# Mutational analysis of a nanobody against a PRD domain-containing protein

The site on this PRD domain-containing protein from Loigolactobacillus rennini posed a problem of mixed chemistry. Its helices and loops placed hydrophobic side chains beside polar and charged groups, so a binder had to cover nonpolar surface without leaving buried polar atoms unpaired. All structures and binding effects were computed, and experiments might show otherwise.

Target sequence: MTNDDIMASPDIKKMIADAKYPSRTKQVFNFTLIEMKKKQLRPTHTQLLVLANHLSEMVTRSNEHQQLTAVDPKLFDQVSRSAMEIAEKVTNKIGDLAESEKYVLSIHFEAAKQKA

Starting nanobody (VHH): QVQLQESGGGLVQAGGSLRLSCAASGRTFSLHVMGWFRQAPGKEREFVAAIFFFGIPTKYVDSVKGRFTISRDNSKNTVYLEMNSLKPEDTAVYYCGAPSYSGGGVDSPSAYRYWGQGTQVTVSS

Modelled complex:
Amino acid sequence: MTNDDIMASPDIKKMIADAKYPSRTKQVFNFTLIEMKKKQLRPTHTQLLVLANHLSEMVTRSNEHQQLTAVDPKLFDQVSRSAMEIAEKVTNKIGDLAESEKYVLSIHFEAAKQKA
Amino acid sequence: QVQLQESGGGLVQAGGSLRLSCAASGRTFSLHVMGWFRQAPGKEREFVAAIFFFGIPTKYVDSVKGRFTISRDNSKNTVYLEMNSLKPEDTAVYYCGAPSYSGGGVDSPSAYRYWGQGTQVTVSS
């Protein structure tokens, strides 16, 4: 399935359209799909819907200057380097986010490496 | 937007086991993390365990590590708490909770917006 096919999906389009900041969420989601493809991740449709919703919430926190409370990084020790690299790039693309955001986001990419 | 319903509580002798369930309905995409909390009479609601959407990571309060296991079945929108080697101090009303935002503060009741009605667990000595 191509990134264009994913972006055309009615469920994905609706999730993005219903976001508080649809344009920025769409931008971030597309960027994220490109980074996932570079790492040859093959997320399921359900994983993509969950990811789209999570990205919309990150965009909202960024735009509204909200900070996620800190998480213990040791909870995420088993997350692969490749999953954390994508999470860091996406978190930095969004900007103005607490460092804890990359840890929580990384589980989406780790799950996409494994059969869910 | 989210409704939670706990079940599986009861009376059990010390050393026994119980399995709690928390069925979620409504907008379940926002349930990137779910938590179990408990409240004994005269005490504040305290953290027990949390699990993220994909089954990992998990977090436990120290007093239950090795005895309790949190799990989730997303096809049933249900989170479980398997409680083994139960002790009288585990006696409490157990609540499942869901936050309205992702991440952070998973061990704080103030981070959770949606709660079930609670299920009573009583462990006799």
């Amino acid at each position: 399935m191509t990134n264009d096919d994913i972006m055309a999906s009615p469920d994905i389009k609706k999730m993005i359209a219903d976001a508080k900041y649809p344009s920025r969420t769409k931008q971030v989601f597309n960027f994220t799909l490109i980074e996932m493809k570079k790492k040859q991740l093959r997320p399921t449709h359900t994983q993509l819907l969950v990811l789209a919703n999570h990205l919309s919430e990150m965009v909202t926190r960024s735009n509204e200057h909200q900070q996620l409370t800190a998480v213990d990084p040791k909870l995420f020790d088993q997350v692969s380097r490749s999953a954390m690299e994508i999470a860091e790039k996406v978190t930095n693309k969004i900007g103005d986010l607490a460092e804890s955001e990359k840890y929580v986001l990384s589980i989406h990419f780790e799950a996409a490496k494994q059969k869910a | 937007q989210v409704q939670l319903q706990e079940s599986g509580g009861g009376l059990v002798q010390a050393g026994g086991s119980l399995r709690l369930s928390c069925a979620a309905s409504g907008r379940t995409f926002s349930l990137h993390v779910m938590g179990w909390f408990r409240q004994a009479p005269g005490k504040e609601r305290e953290f027990v365990a949390a699990i993220f959407f994909f089954g990992i990571p998990t977090k436990y309060v120290d007093s239950v590590k090795g005895r309790f296991t949190i799990s989730r079945d997303n096809s049933k929108n249900t989170v479980y708490l398997e409680m083994n080697s139960l002790k009288p101090e585990d006696t409490a009303v157990y609540y499942c909770g869901a936050p309205s935002y992702s991440g952070g503060g998973v061990d704080s009741p103030s981070a959770y917006r949606y709660w079930g009605q609670g299920t009573q667990v009583t462990v006799s000595s």

Residues were numbered sequentially along each chain, not by an antibody scheme. All mutations were in the binder's complementarity-determining regions (CDRs), and each variant was made from the running best, initially the starting design.

## 1. Ile56→Leu and Pro57→Ala

Once Ile56→Leu and Pro57→Ala were introduced, the predicted interaction weakened sharply. In CDR2, Pro57 had rested against target Leu75 and Phe76, while Ile56 had grazed target Ile107. The variant could not be placed reliably. Losing proline's nonpolar ring and backbone restraint may have been costly, although the two mutations were not separated.

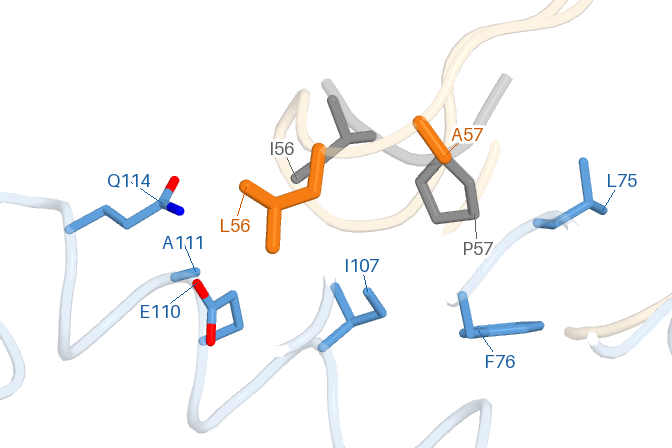
Ile56→Leu and Pro57→Ala are shown near target Leu75, Phe76 and Ile107, with old side chains gray, new ones orange and target residues blue. These views use one predicted model apiece and draw its polar contacts as dashes; some don't hold up in repeat predictions, and the text doesn't count them.

## 2. Phe29→His, Ser30→Leu and Phe52→Met

The outcome of Phe29→His, Ser30→Leu and Phe52→Met was a large loss of predicted binding. In CDR1, Phe29 had covered target Met15, Leu49 and Val50, and Ser30 had brushed target Asn53 and Glu57. In CDR2, Phe52 had met target Phe76, Val104 and Ile107. No dependable complex emerged, possibly because both hydrophobic patches were disturbed while a leucine was set beside polar groups.

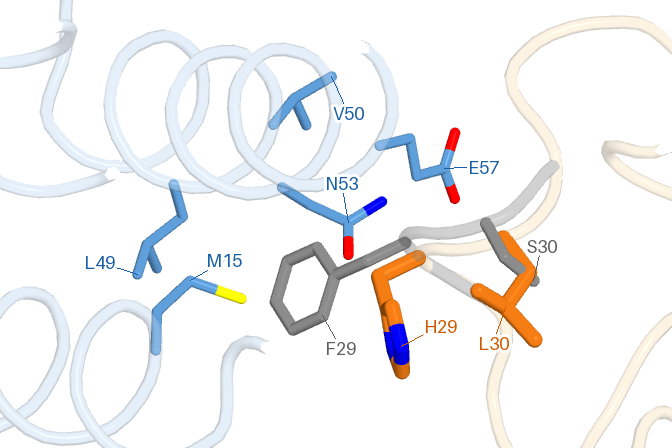
Phe29→His and Ser30→Leu are overlaid on the earlier pose, near target Met15, Val50, Asn53 and Glu57.

## 3. Phe29→Trp and Ser100→Asp

When Phe29→Trp and Ser100→Asp were introduced into the running best, predicted binding was weakened. Trp29 retained target Met15 but exchanged target Leu49 and Val50 for Asn53, suggesting that the bulkier indole fitted the nonpolar patch less well. Binder position 100, in CDR3, had no stable contact before or after. A new contact between binder Tyr101 and target Leu68 did not compensate.

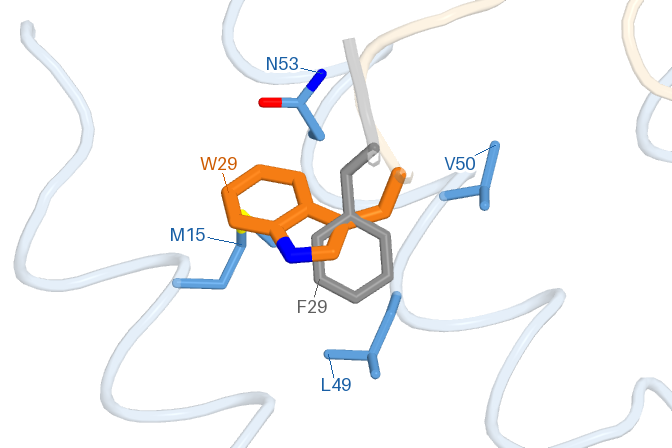
Phe29→Trp is shown with target Met15, Leu49, Val50 and Asn53.

## 4. Phe53→Tyr, Pro57→Glu and Gly103→Met

Phe53→Tyr, Pro57→Glu and Gly103→Met greatly weakened modelled binding and left the binder's placement uncertain. Binder Phe53 had leaned on target Val50, whereas Gly103 had lacked a consistent partner. Replacing Pro57 with a carboxylate beside target Leu75 and Phe76 plausibly carried a desolvation cost, but the other mutations may have contributed.

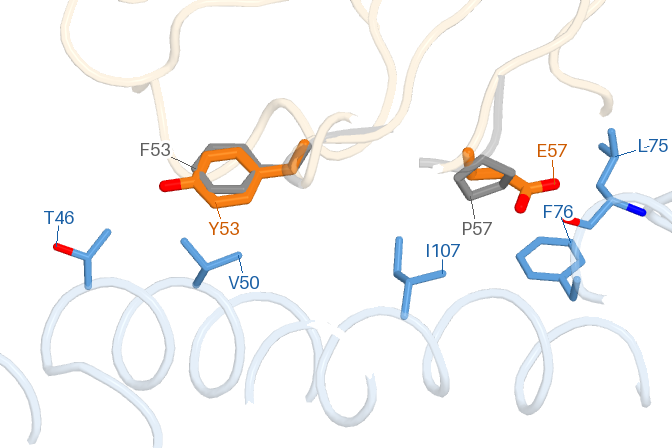
Phe53→Tyr and Pro57→Glu are overlaid on the earlier pose, near target Val50, Leu75 and Phe76.

## 5. Pro57→Tyr and Ser102→Asp

Once Pro57→Tyr and Ser102→Asp were introduced, the computed interaction weakened severely. No bound arrangement was well supported. Ser102 had made no persistent contact, so suspicion fell more on the loss of Pro57 against target Leu75 and Phe76, although the added CDR3 charge could also have mattered.

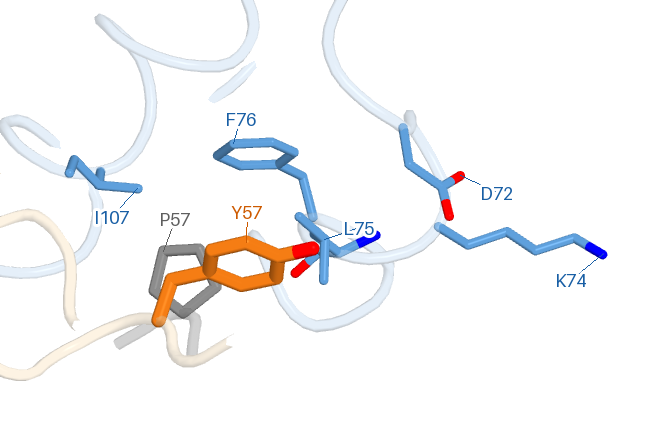
Pro57→Tyr is overlaid on the earlier pose, near target Leu75, Phe76 and Ile107.

## 6. Phe54→Asp and Thr58→Ser

The outcome of Phe54→Asp and Thr58→Ser was a large predicted loss of binding. Phe54 had nestled among target Val50, Ile107, His108 and Ala111, while Thr58 had only skimmed target Leu75. The new geometry was unresolved, but a charged aspartate was probably a poor match for the largely nonpolar surroundings of the original ring.

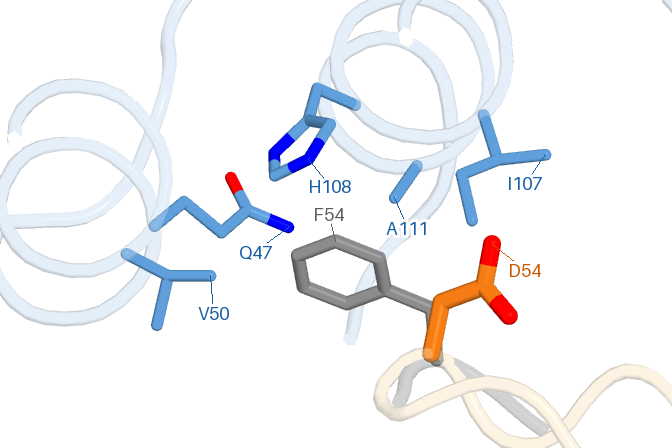
Phe54→Asp is overlaid on the earlier pose, near target Val50, Ile107, His108 and Ala111.

## 7. Phe29→Leu and Phe52→Ser

When Phe29→Leu and Phe52→Ser were introduced into the running best, predicted binding was left essentially unchanged. Leu29 kept only target Val50, and Ser52 gave up target Phe76, Val104 and Ile107 for a glancing contact with Leu75. The binder adopted a different pose, and these reduced contacts did not explain why it fared no worse. The variant was not retained.

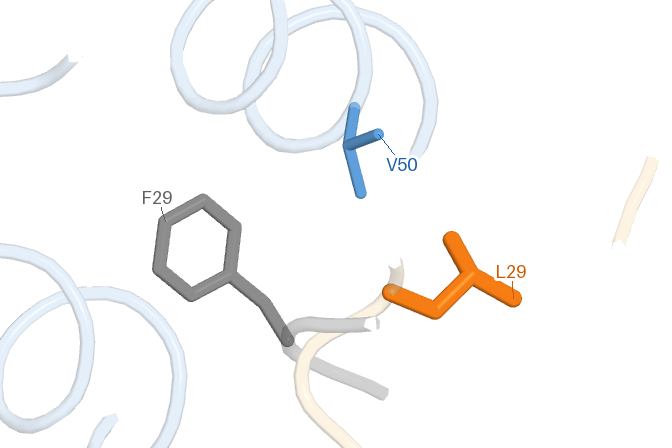
Phe29→Leu is shown beside target Val50, with the old binder overlaid on the new pose.

## 8. Phe29→Tyr, Ser100→Asn and Ser102→Ala

Phe29→Tyr, Ser100→Asn and Ser102→Ala had no appreciable effect on predicted binding. Tyr29 kept target Met15 and Val50 and traded Leu49 for Asn53, with which it formed a backbone hydrogen bond. Asn100 gained a backbone hydrogen bond to target Thr69, and Ala102 lightly touched target Gln67 and Thr69. The new bonds may have merely repaid the cost of displacing water. The starting design remained the running best.

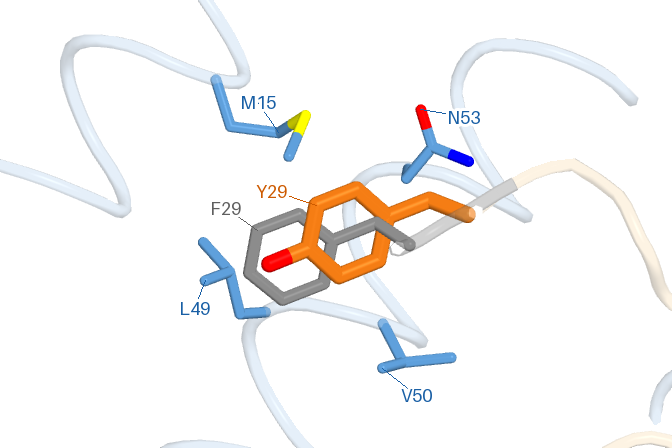
Phe29→Tyr is shown with target Met15, Leu49, Val50 and Asn53.

## 9. Thr58→Glu, Ser102→Leu and Gly104→Asn

Once Thr58→Glu, Ser102→Leu and Gly104→Asn were introduced, the modelled interaction weakened markedly, with no reliable bound structure. Thr58 had bordered target Leu75, and Gly104 had lain just against target Thr69 and Ala70. Charge near the leucine or crowding between CDR3 and the target loop could each have been responsible.

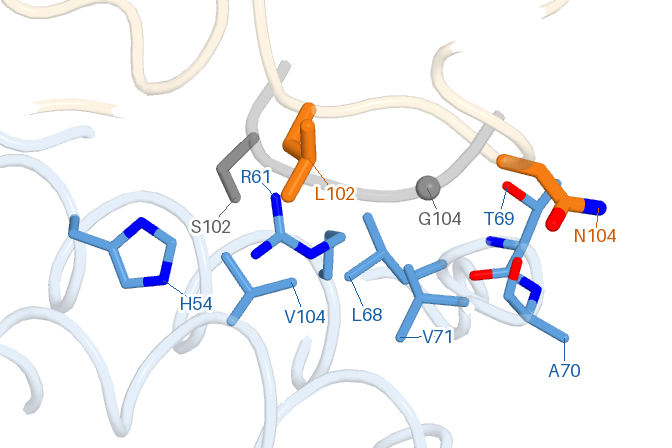
Ser102→Leu and Gly104→Asn are overlaid on the earlier pose, near target Leu68, Thr69 and Ala70.

## 10. Phe54→Asn and Gly104→Phe

The outcome of Phe54→Asn and Gly104→Phe was a steep loss of predicted binding, and the new contacts could not be established. A polar amide replaced the ring beside target Val50 and Ile107, while a bulky ring replaced glycine beside target Thr69 and Ala70. Together with variant 6, this suggested that short polar groups suited binder position 54 poorly, though neither was tested alone.

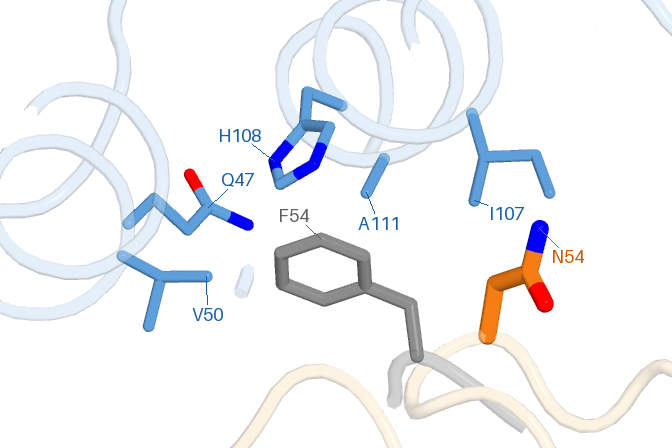
Phe54→Asn is shown with target Val50, Ile107, His108 and Ala111.

## 11. Arg27→Pro and Thr58→Asn

When Arg27→Pro and Thr58→Asn were introduced into the running best, computed binding was greatly weakened and the pose became uncertain. Arg27 had made only marginal contact with target Met15 and Asn53, as had Thr58 with target Leu75. Such light contacts did not explain the loss, which may have reflected altered loop conformations.

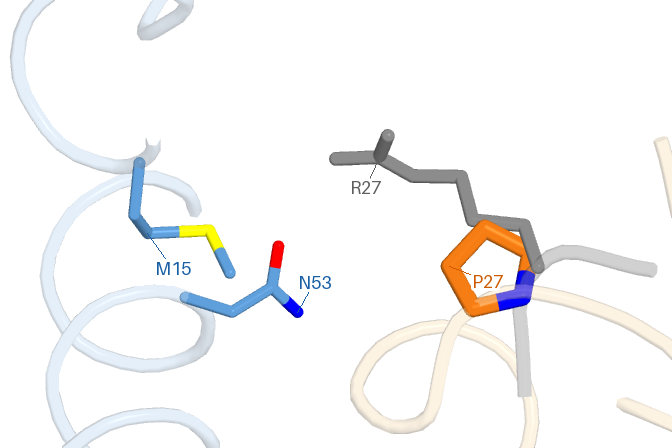
Arg27→Pro is overlaid on the earlier pose, near target Met15 and Asn53.

## 12. Pro57→Phe and Ser102→Gln

Pro57→Phe and Ser102→Gln strongly weakened predicted binding, leaving no trustworthy complex. Ser102 had no regular partner to lose, and phenylalanine preserved nonpolar character opposite target Leu75 and Phe76. Proline's compact shape or backbone constraint therefore seemed to matter beyond hydrophobicity, although an effect of the glutamine was not excluded.

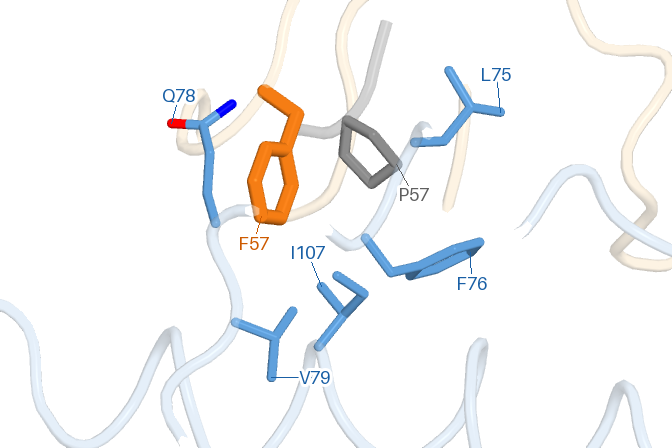
Pro57→Phe is shown with target Leu75, Phe76 and Ile107.

## 13. Phe54→Tyr and Ser102→Pro

Once Phe54→Tyr and Ser102→Pro were introduced, the predicted interaction strengthened greatly. Tyr54 retained target Ile107, His108 and Ala111, exchanged Val50 for Gln47, and hydrogen-bonded to His108. Pro102 grazed target Leu68 and Val104, and binder Tyr101 settled against that leucine. Tyrosine offered a polar partner while preserving the ring, and proline may have steadied CDR3, but their contributions were not separable. Both mutations entered the running best.

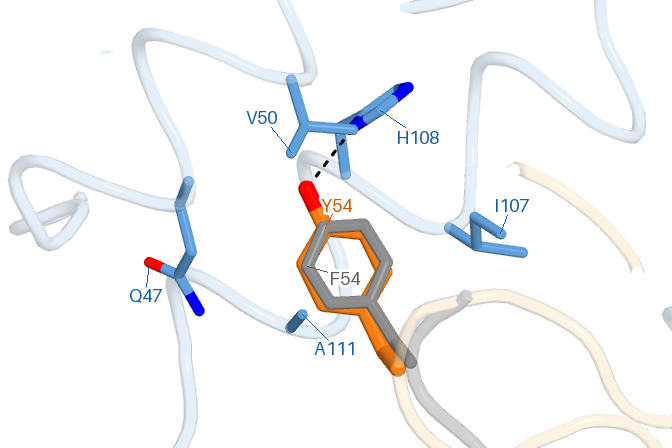
Phe54→Tyr is shown with target Gln47, Ile107, His108 and Ala111.

## 14. Arg27→Lys, Phe53→Leu and Gly103→Arg

The outcome of Arg27→Lys, Phe53→Leu and Gly103→Arg was a loss of modelled binding. In the running best, Arg27 had hydrogen-bonded to target Asn53, whereas Lys27 made no lasting contact. Leu53 still met target Val50. Of the light contacts from Gly103 to target Thr69, Ala70 and Val71, Arg103 kept only Thr69. Binder Phe29 regained target Val50, but Tyr54 lost its bond to target His108. The lost hydrogen bonds may have outweighed that gain, and the variant was dropped.

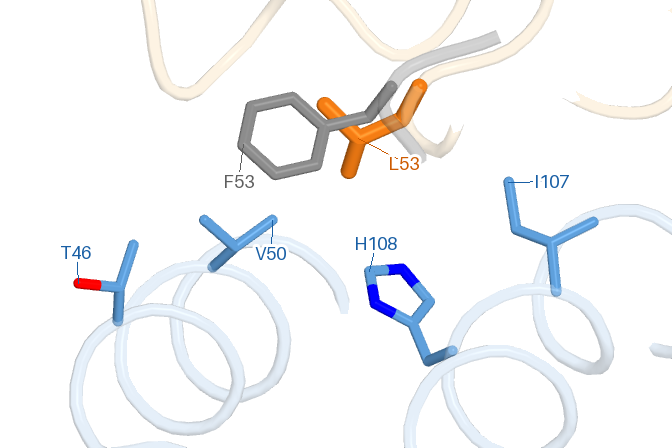
Phe53→Leu is shown with target Thr46, Val50, Ile107 and His108.

## 15. Phe29→Tyr and Ser100→Thr

When Phe29→Tyr and Ser100→Thr were introduced into the running best, predicted binding was improved. Phe29 had contacted target Met15 and Asn53, and Tyr29 extended this coverage to Leu49 and Val50. Thr100, like the serine, had no stable partner. Binder Ser30 gained hydrogen bonds to target Asn53 and Glu57, and Pro102 closed onto target Leu68, although Tyr54 lost its bond to target His108.

Tyr29 had brought no net gain in variant 8, so this improvement may have depended on the accompanying residues. Both mutations were carried forward.

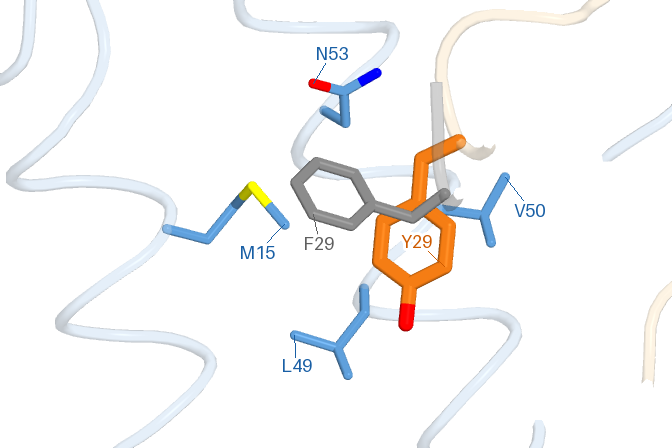
Phe29→Tyr is shown with target Met15, Leu49, Val50 and Asn53.

## 16. Ile56→Pro and Thr58→Ala

Ile56→Pro and Thr58→Ala severely weakened computed binding, and no dependable placement was found. Ile56 had only brushed target Ile107, and Thr58 target Leu75. Because both flanked binder Pro57, distortion of CDR2 seemed a likelier cause than the loss of those contacts. The running best was unchanged.

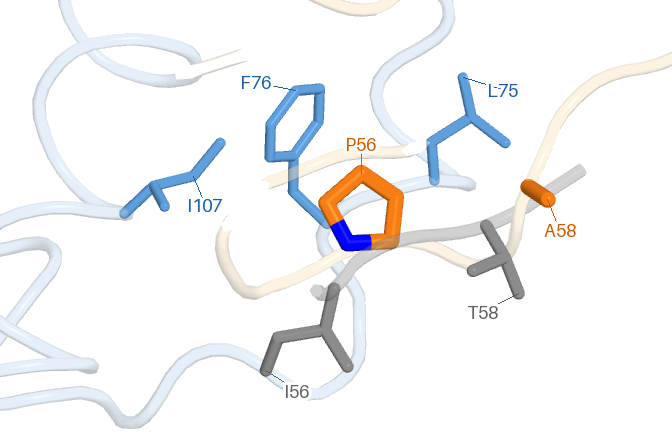
Ile56→Pro and Thr58→Ala are shown with target Leu75, Phe76 and Ile107.

## 17. Tyr54→Ala, Pro99→Arg and Val106→Leu

Once Tyr54→Ala, Pro99→Arg and Val106→Leu were introduced, the predicted interaction strengthened. Ala54 kept target Ile107 but relinquished Gln47, His108 and Ala111. Binder position 99 still lacked a steady partner, and Leu106 skimmed target Leu75 as valine had.

Elsewhere, binder His32, Ile56 and Pro57 gained contacts with target Glu57, Glu110 and Ile107, respectively. Binder Ser30 lost its hydrogen bonds, and Phe52 lost target Val104. The smaller alanine may have let CDR2 reseat, although the CDR3 mutations could also have shifted the interface. All three were kept.

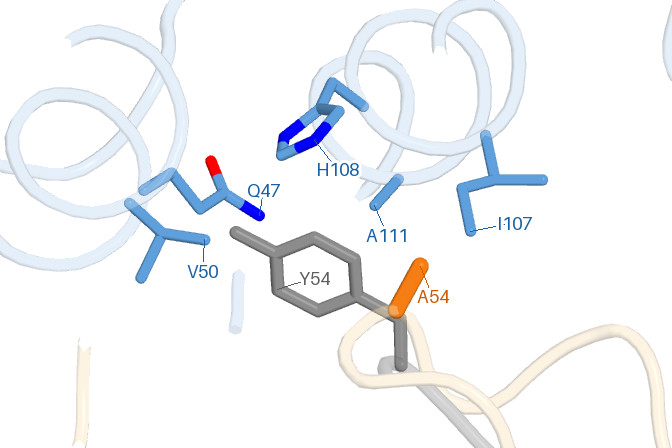
Tyr54→Ala is shown with target Gln47, Ile107, His108 and Ala111.

## Final design and target preferences

Variant 17 was the overall best, with a confidently modelled interface and far better predicted binding than the start. Its net mutations were Phe29→Tyr, Phe54→Ala, Pro99→Arg, Ser100→Thr, Ser102→Pro and Val106→Leu.

Final sequence: QVQLQESGGGLVQAGGSLRLSCAASGRTYSLHVMGWFRQAPGKEREFVAAIFFAGIPTKYVDSVKGRFTISRDNSKNTVYLEMNSLKPEDTAVYYCGARTYPGGGLDSPSAYRYWGQGTQVTVSS

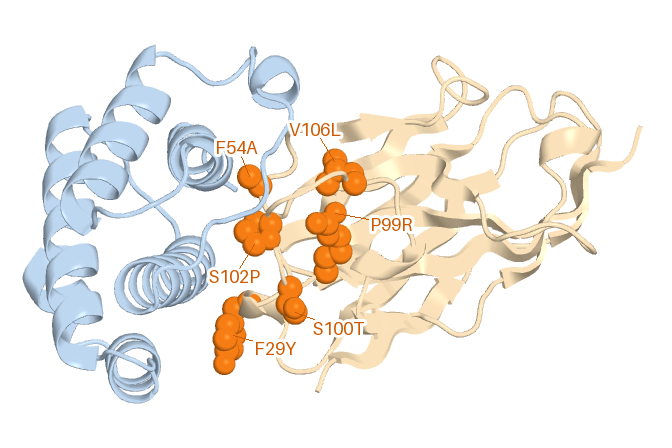
The final complex is shown with the target pale blue, the binder pale orange and side chains that differ from the start as orange spheres.

The predictions favored a nonpolar CDR2, with Phe52 and Ala54 on target Ile107, Phe53 on target Val50, Ile56 along target Gln78 and Glu110, and Pro57 against target Leu75, Phe76 and Ile107. Binder position 54 accommodated phenylalanine, tyrosine or alanine, so bulk was not essential there. In CDR1, they favored a medium-sized aromatic residue at position 29, over target Met15, Val50 and Asn53, with binder His32 lying against target His54 and hydrogen-bonding to target Glu57.

The favored CDR3 combined rings with hydrogen bonds. Tyr101 lay against target Leu68 and bonded to the backbone and side chain of Thr69, Pro102 met target Leu68 and Val104, and Gly104 paired its backbone with that of target Thr69 and Ala70.

The predictions disfavored variants that replaced binder Ile56, Pro57, Thr58 or Gly104, or placed aspartate or asparagine at position 54. Variants with tryptophan or histidine at position 29, or with changes at Arg27, Phe53 or Gly103, also fared worse. Because every variant combined mutations, each of these single-position preferences remained an inference.